# Fitting a nanobody to the histidine kinase FilI

The surface at issue was a patch of strands, loops and helices where nonpolar side chains lay beside charged ones. It belonged to FilI, the methanogenesis regulatory histidine kinase of Methanothrix harundinacea.

Target sequence: RDRLLSASAAASYSLLVNYDIDQIIIDVLQLLGEAVEADRAYIFENQTVDGEVLMSQRYEWTKGEVEPQINNPVLQSLPYHPDSSTFYEIISRGRPYVGLVKDLPESERAYLAPQGIVSILIVPIFVEDRLWGFIGFDDCHRERFWSNGEISVLQVAAGSIGGAFIR

Starting nanobody: DVQLVESGGGLVQPGGSLRLSCAASGFTFSRYAVGWFRQAPGKEREFIGAISTSGGSTYYAVSEKGRFTISRDNSKNTLYLQMNSLRPEDTAVYYCAASYYWTDYYDYDYWGQGTLVTVSS

In silico complex, binder last:
């Protein structure tokens, strides 16, 4: 879509100028979230503790009165549970994770449904060929289908975000 | 051995209707989201629509403009595409596909061989 392509281009440029990375990331999340008409956009960062990969939410943008999750302690140092969930397997291979929360495995629904999420799109972020984390988009109102065009543009945007973290 | 086998293709006149079927075997069909794609001669493969694992939600590409209906019967391991008001530009090979998760609907895990639909007077 022309609006999403424009938003992605603006996001990439903003990430290159390197002023305040934290504020730039929040501005990028707003720009992309509005362009795809999401209710939340967020970034999780991975950390490895005793050989286990954990994810923690670091940034969030919310639309209007949608309840923020940035201060939700359940979303800090959260394990991927690879023995009961394929989420890590999918995104570590560079594939987007897309779905209706009601159709996802129980282990994944346990984290997503309490946040009021109906539809979710996750795009992995790689830094130097390592899964650094991911950017996510929630629709809290609709059983929404994320188009291939939207996903492809957001994959490019995720690459730009990963590039900004290298510096 | 995973198989998706499309059937029901053929020659139809403009304005006509056609129902395609996709029979699945070799995997747990009810655990997969499934969809329909088509590829016209000389063009890239085009997404038509998809239906969730339970059949409770359906999604259609804007290009079909309400002429196509996707359904599934998990008890028969079968996916359907009802096509109405067919036009010559609907001439294509139609493929069914299955995706293990809602992670990337254009990168489906299993694909059928296709069935040809020709819309011509």
């Amino acid at each position: 879509r022309d609006r999403l392509l424009s938003a992605s281009a603006a996001a990439s440029y903003s990430l290159l100028v390197n002023y305040d990375i934290d504020q730039i990331i929040i501005d990028v999340l707003q720009l992309l979230g509005e362009a795809v008409e999401a209710d939340r956009a967020y970034i999780f960062e991975n950390q490895t503790v005793d050989g286990e990969v954990l994810m923690s939410q670091r940034y969030e943008w919310t639309k209007g009165e949608v309840e923020p999750q940035i201060n939700n302690p359940v979303l800090q140092s959260l394990p991927y549970h690879p023995d009961s969930s394929t989420f890590y397997e999918i995104i570590s291979r560079g594939r987007p994770y897309v779905g209706l929360v009601k159709d996802l495995p129980e282990s994944e629904r346990a984290y997503l449904a309490p946040q009021g999420i109906v539809s979710i799109l996750i795009v992995p972020i790689f830094v130097e060929d390592r899964l650094w984390g991911f950017i996510g988009f929630d629709d809290c109102h609709r059983e929404r289908f994320w188009s291939n065009g939207e996903i492809s543009v957001l994959q490019v945007a995720a690459g730009s975000i990963g590039g900004a973290f290298i510096r | 051995d995973v198989q998706l086998v499309e059937s029901g293709g053929g020659l139809v006149q403009p304005g006509g209707s056609l129902r395609l079927s996709c029979a699945a075997s070799g995997f747990t069909f009810s655990r997969y989201a499934v969809g329909w794609f088509r590829q016209a001669p000389g063009k890239e493969r085009e997404f038509i629509g998809a239906i969730s694992t339970s059949g409770g939600s359906t999604y259609y590409a804007v290009s079909e403009k309400g002429r196509f209906t996707i359904s599934r019967d998990n008890s028969k391991n079968t996916l359907y595409l009802q096509m109405n008001s067919l036009r010559p530009e609907d001439t294509a090979v139609y493929y069914c596909a299955a995706s293990y998760y809602w992670t990337d609907y254009y990168d489906y895990d299993y694909w059928g061989q296709g069935t040809l639909v020709t819309v011509s007077s």

Every structure and binding outcome here was computed, and none was measured. Residues are numbered sequentially along each chain, without an antibody numbering scheme. Each design was made from the best one so far, the parent sequence, and compared with it.

## 1. A33Y+Y106S

A33Y+Y106S was predicted to improve binding slightly, and this design became the parent sequence. CDR1 gained an aromatic ring and CDR3 lost one. Neither version was placed reliably on FilI, so contacts could not explain the gain.

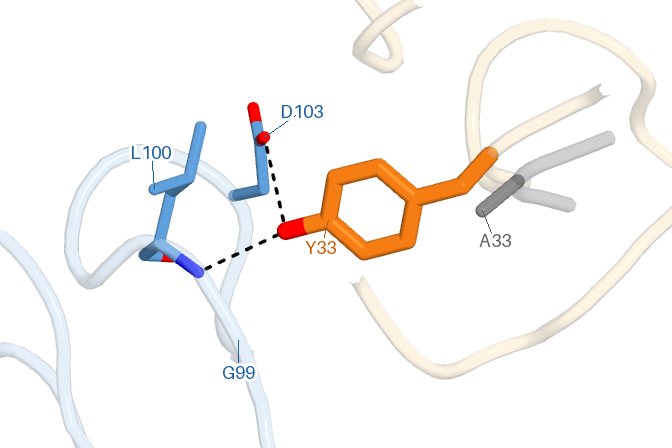
A33Y near target Gly99, Leu100 and Asp103, with the old side chain gray, the new one orange and target residues blue. These views use one predicted model apiece and draw its polar contacts as dashes; the text follows the consensus of the predictions, so the two can differ.

## 2. S57F+Y101W+D104Q

With S57F+Y101W+D104Q, predicted binding was weaker, and the parent sequence stayed. The substitutions added aromatic bulk to CDR2 and CDR3 and removed a negative charge, but the nanobody's placement remained uncertain.

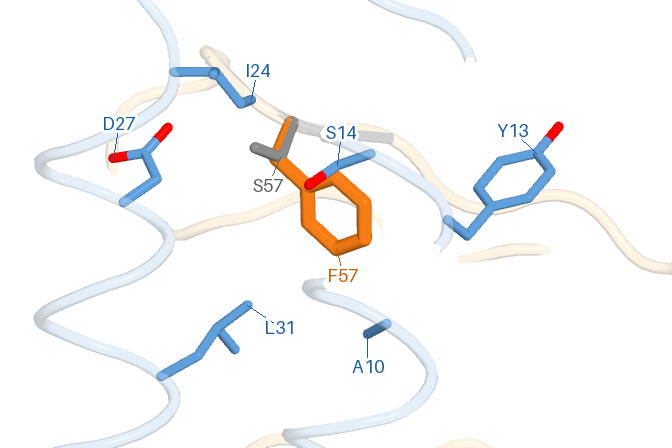
S57F near target Tyr13, Ile24 and Asp27, with the old binder laid onto the new pose.

## 3. Y33A+S57R

Y33A+S57R was predicted to impair binding and was dropped. It removed the new CDR1 ring and put a positive charge in CDR2, again without a trustworthy interface to interpret.

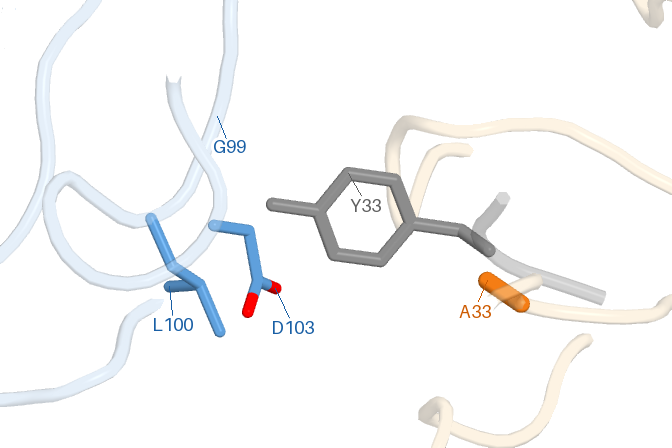
Y33A near target Gly99, Leu100 and Asp103.

## 4. Y33A+Y100R+Y101L+S106Y

Y33A+Y100R+Y101L+S106Y was predicted to bind far better and was carried forward. A well-defined interface appeared. In CDR3, Leu101 rested against target Ile90 and Val98, while the restored Tyr106 lay on target Arg95 and Pro96 and hydrogen-bonded to the proline's backbone. Binder Arg100 only grazed target Thr86, and binder Ala33 made no lasting contact.

Two substitutions were reversions, leaving only Y100R+Y101L as the difference from the start. Leucine may have suited the nonpolar patch, or losing the ring at binder position 100 may have let the loop settle.

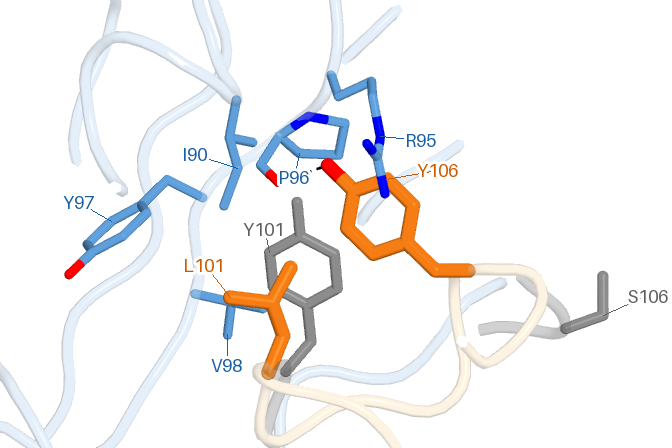
Y101L+S106Y near target Ile90, Arg95, Pro96 and Val98.

## 5. W102H

W102H was predicted to be very harmful and was rejected. In CDR3, Trp102 had pressed against target Leu100 and Phe145, and with histidine the complex became uncertain. The smaller, more polar ring probably could not cover these hydrophobic residues.

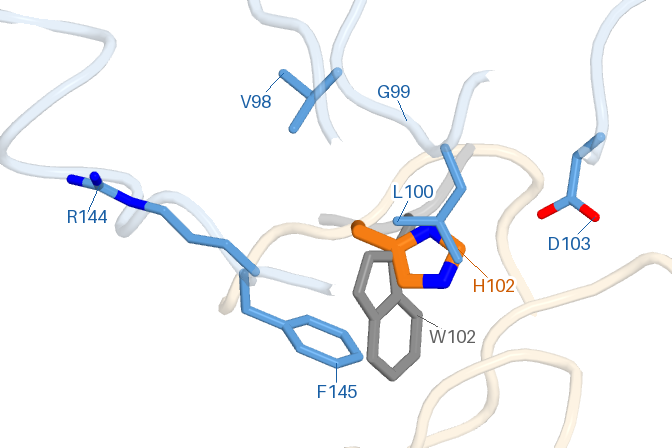
W102H near target Leu100, Arg144 and Phe145.

## 6. S99T+L101Y+Y108F

Predicted binding was far weaker with S99T+L101Y+Y108F, so the parent sequence stood. Of these CDR3 residues, only Leu101 had steadily touched the target, at Ile90 and Val98. The new design had no dependable placement, and either the larger ring at 101 or a change in loop shape could have been responsible.

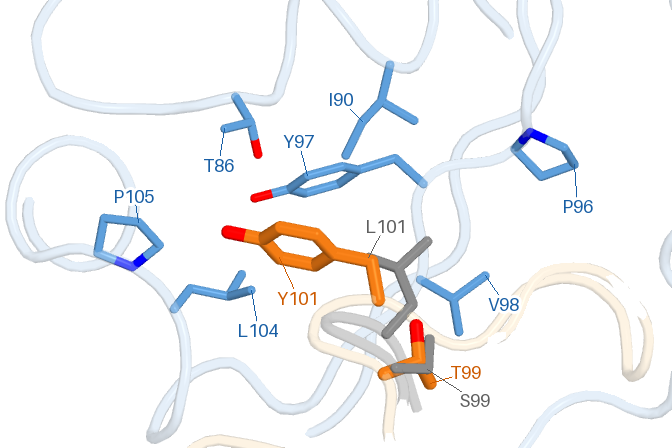
S99T+L101Y near target Thr86, Ile90 and Val98.

## 7. L101H+D109E

L101H+D109E was predicted to be helpful, and both substitutions were kept. Binder His101 merely brushed target Val98, giving up leucine's closer packing, while binder Tyr106 gained contact with that valine. Neither acid at binder position 109 engaged FilI. CDR3 may have seated itself differently, though the contacts did not clearly explain the gain.

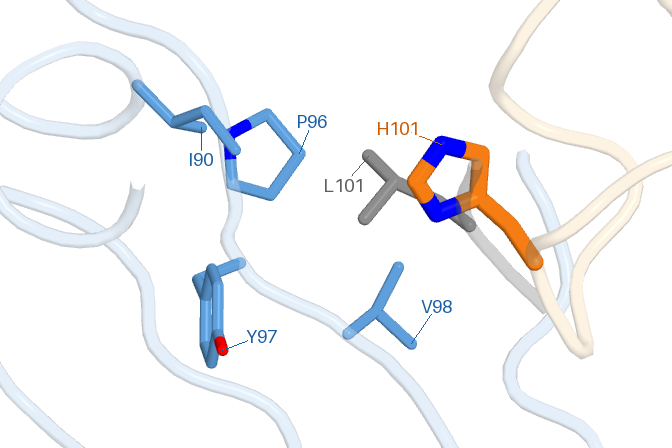
L101H near target Ile90, Pro96 and Val98.

## 8. Y59S+H101F+Y106D

Y59S+H101F+Y106D was predicted to bind far worse and was discarded. In CDR2, Tyr59 had leaned on target Phe145, while binder Tyr106 had covered target Arg95, Pro96 and Val98. Replacing both rings with short polar groups plausibly cost the complex its defined arrangement, although an effect of H101F could not be excluded.

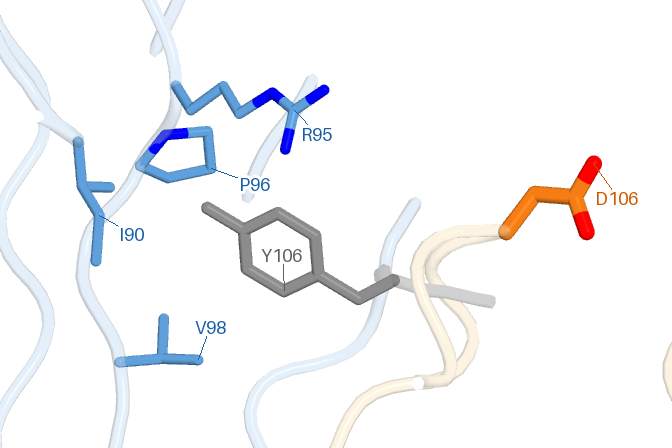
Y106D near target Arg95, Pro96 and Val98.

## 9. T53N+Y106R

T53N+Y106R was predicted to impair binding severely, leaving the parent sequence unchanged. In CDR2, Thr53 had hydrogen-bonded to target Asp103, as binder Tyr106 had to the backbone of target Pro96. No reliable interface remained. Arginine may have fitted poorly beside the target's positive Arg95, but T53N could also have contributed.

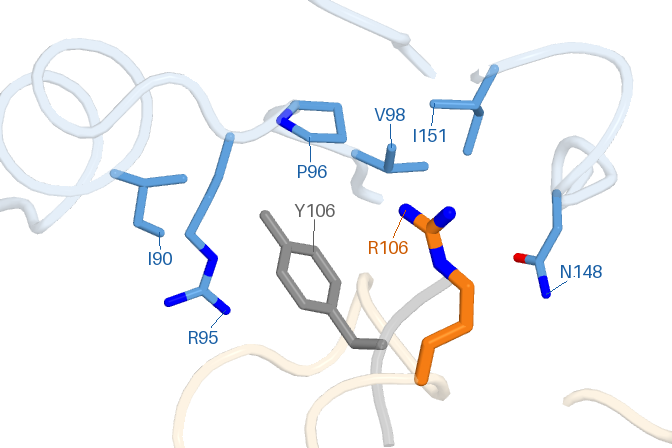
Y106R near target Arg95, Pro96 and Val98.

## 10. R100T+H101Y+Y108F+E109D

Predicted binding was stronger with R100T+H101Y+Y108F+E109D, which became the parent sequence. Binder Tyr101 lightly touched target Ile90 and Val98, and the other three residues made no persistent contact, so the benefit may have come through loop shape.

Only Y100T+Y108F now separated this design from the start, suggesting that the original Tyr100 had been a hindrance. Binder Tyr101 and Phe108 had also appeared in design 6, whose loss therefore probably involved Thr99 or the combination with Arg100.

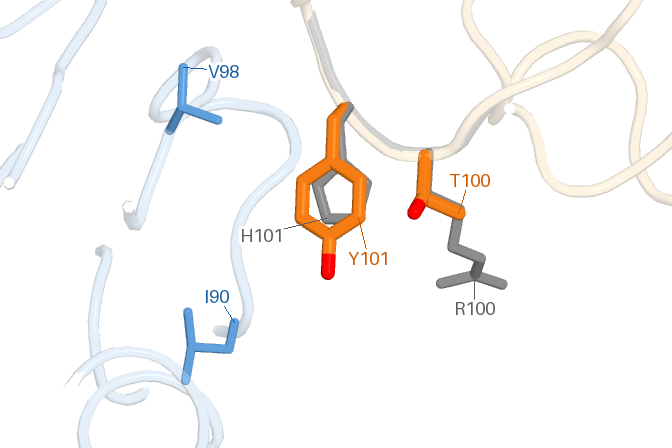
R100T+H101Y with target Ile90 and Val98.

## 11. V34M+T53D+T100K

V34M+T53D+T100K left predicted binding about the same and was not adopted. Binder Asp53 traded threonine's hydrogen bond to target Asp103 for a salt bridge with target Lys102, but sat near the target's negative Asp103 and Glu143. Binder Lys100 just reached that aspartate, and Met34 in CDR1 stayed out of the interface.

Elsewhere, binder Trp102 and Tyr106 gained contacts, while binder Ser52, Ser54 and Tyr105 lost some. Gains and costs appeared to cancel.

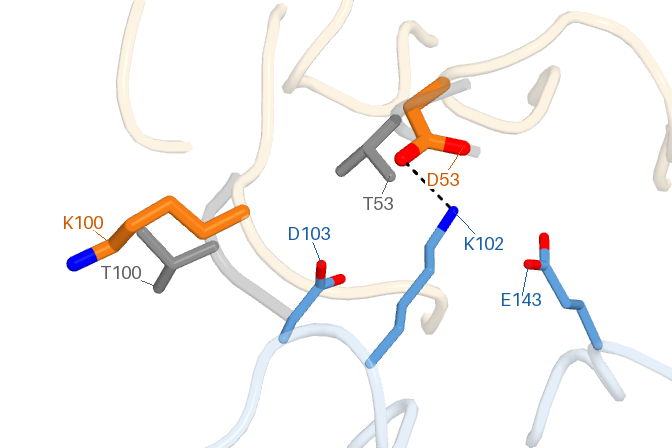
T53D+T100K near target Lys102, Asp103 and Glu143.

## 12. S52T+T100R+F108Y

S52T+T100R+F108Y was predicted to bind worse and was set aside. In CDR2, Thr52 kept serine's hydrogen bond to target Glu143 and added packing against target Leu100, but binder Trp102 lost its bond to that glutamate's backbone. The extra methyl group may have nudged the tryptophan, or the two CDR3 substitutions, which lacked stable target contacts, may have acted indirectly.

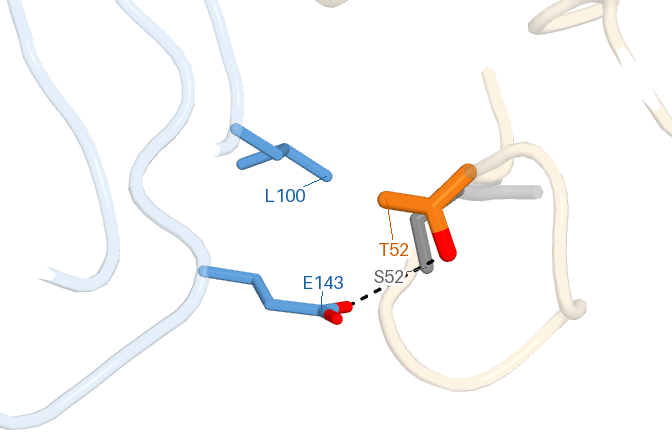
S52T near target Leu100 and Glu143.

## 13. V34M+T53D

V34M+T53D was predicted to be very harmful and was not kept. The threonine that had bonded to target Asp103 was gone, and the nanobody's position became uncertain. Design 11 differed only by having Lys100, so that binder lysine made this pair tolerable, perhaps by easing repulsion between binder Asp53 and the target's acids.

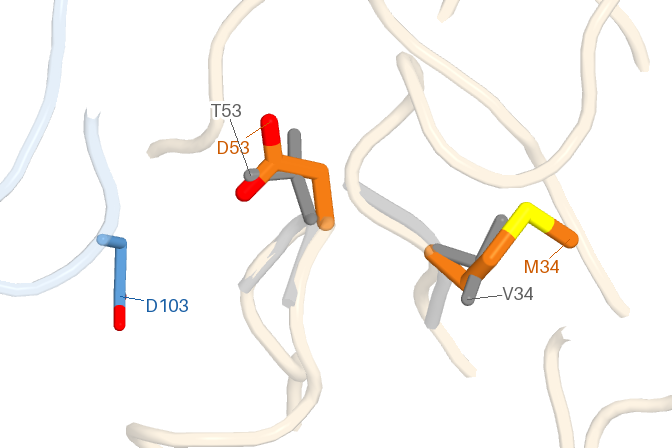
V34M+T53D with target Asp103, the old binder laid onto the new pose.

## 14. D104W

With D104W, predicted binding was far weaker, and the aspartate was retained. In CDR3, Asp104 had fitted against target Phe145 and hydrogen-bonded to the backbone of target Asn148. Tryptophan gave no convincing complex, probably because it was too bulky and could not accept that bond.

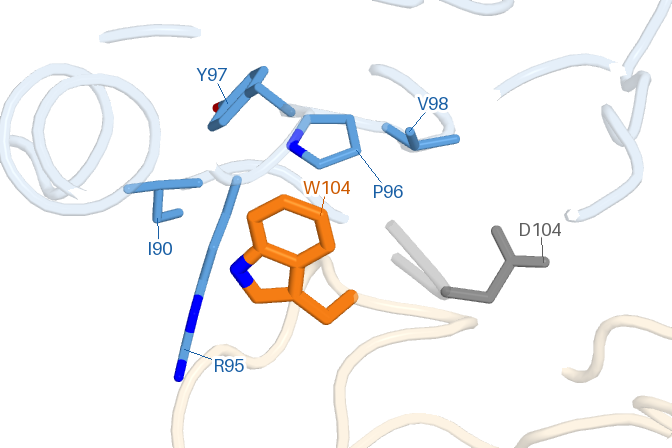
D104W near target Arg95, Pro96 and Val98, with the old binder laid onto the new pose.

## 15. A33H+T53D+D107E

A33H+T53D+D107E was predicted to improve binding and was adopted. In CDR1, His33 hydrogen-bonded to target Asp103, which alanine had not reached. Binder Asp53 again formed a salt bridge with target Lys102, still close to target Asp103, and binder Glu107 made no lasting contact. Binder Tyr106 exchanged packing on target Pro96 for a bond to the backbone of target Val98.

Histidine may have taken over the bond that binder Thr53 gave up, making the salt bridge worthwhile, though no design isolated its effect.

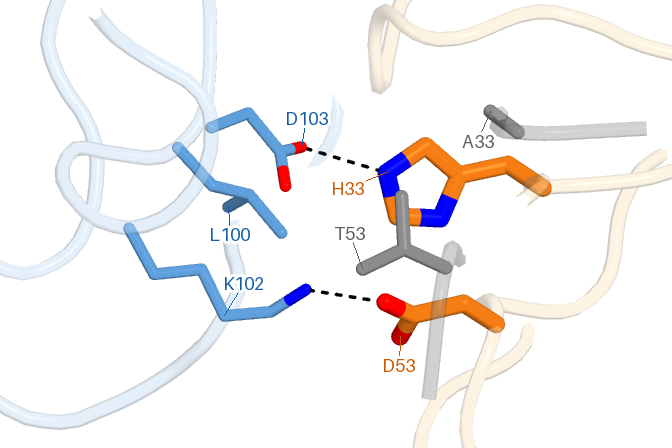
A33H+T53D near target Leu100, Lys102 and Asp103.

## What FilI asked of a binder

Design 15 was the best overall. It differed from the start by A33H+T53D+Y100T+D107E+Y108F and was predicted to bind far better, with a confidently modelled interface.

Final nanobody: DVQLVESGGGLVQPGGSLRLSCAASGFTFSRYHVGWFRQAPGKEREFIGAISDSGGSTYYAVSEKGRFTISRDNSKNTLYLQMNSLRPEDTAVYYCAASTYWTDYYEFDYWGQGTLVTVSS

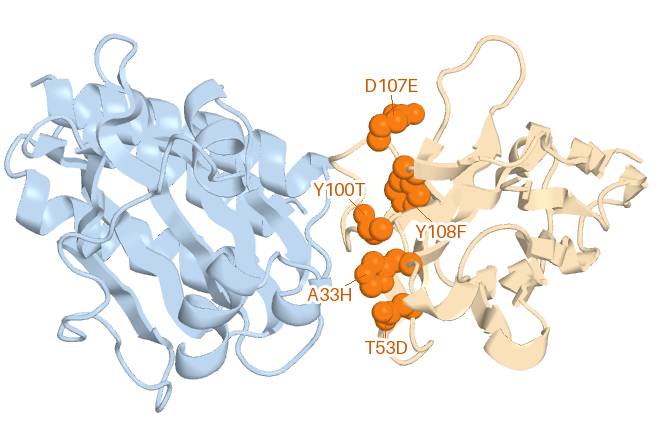
The final complex, with the target pale blue, the binder pale orange and side chains that differ from the start as orange spheres.

The predictions favored an interface carried by CDR3 residues 102 to 106. Trp102 supplied a large ring for target Leu100 and Phe145, while the compact, polar Thr103 and Asp104 bonded to the target backbone. Tyr105 lay against target Pro96 and Ile151, and Tyr106 against target Val98, each combining packing with hydrogen bonding. The binder's aromatic Phe47 and Tyr59 also met target Phe145.

At the charged edge, the predictions favored binder Asp53 opposite target Lys102 when accompanied by a partner for target Asp103, such as binder His33. Binder position 101 accepted several side chains, depending on its neighbors. The predictions argued against shrinking binder Trp102, putting bulk at 104 or leaving an acid at 53 uncompensated and, less certainly, against stripping the rings from 59 and 106 or keeping tyrosine at 100.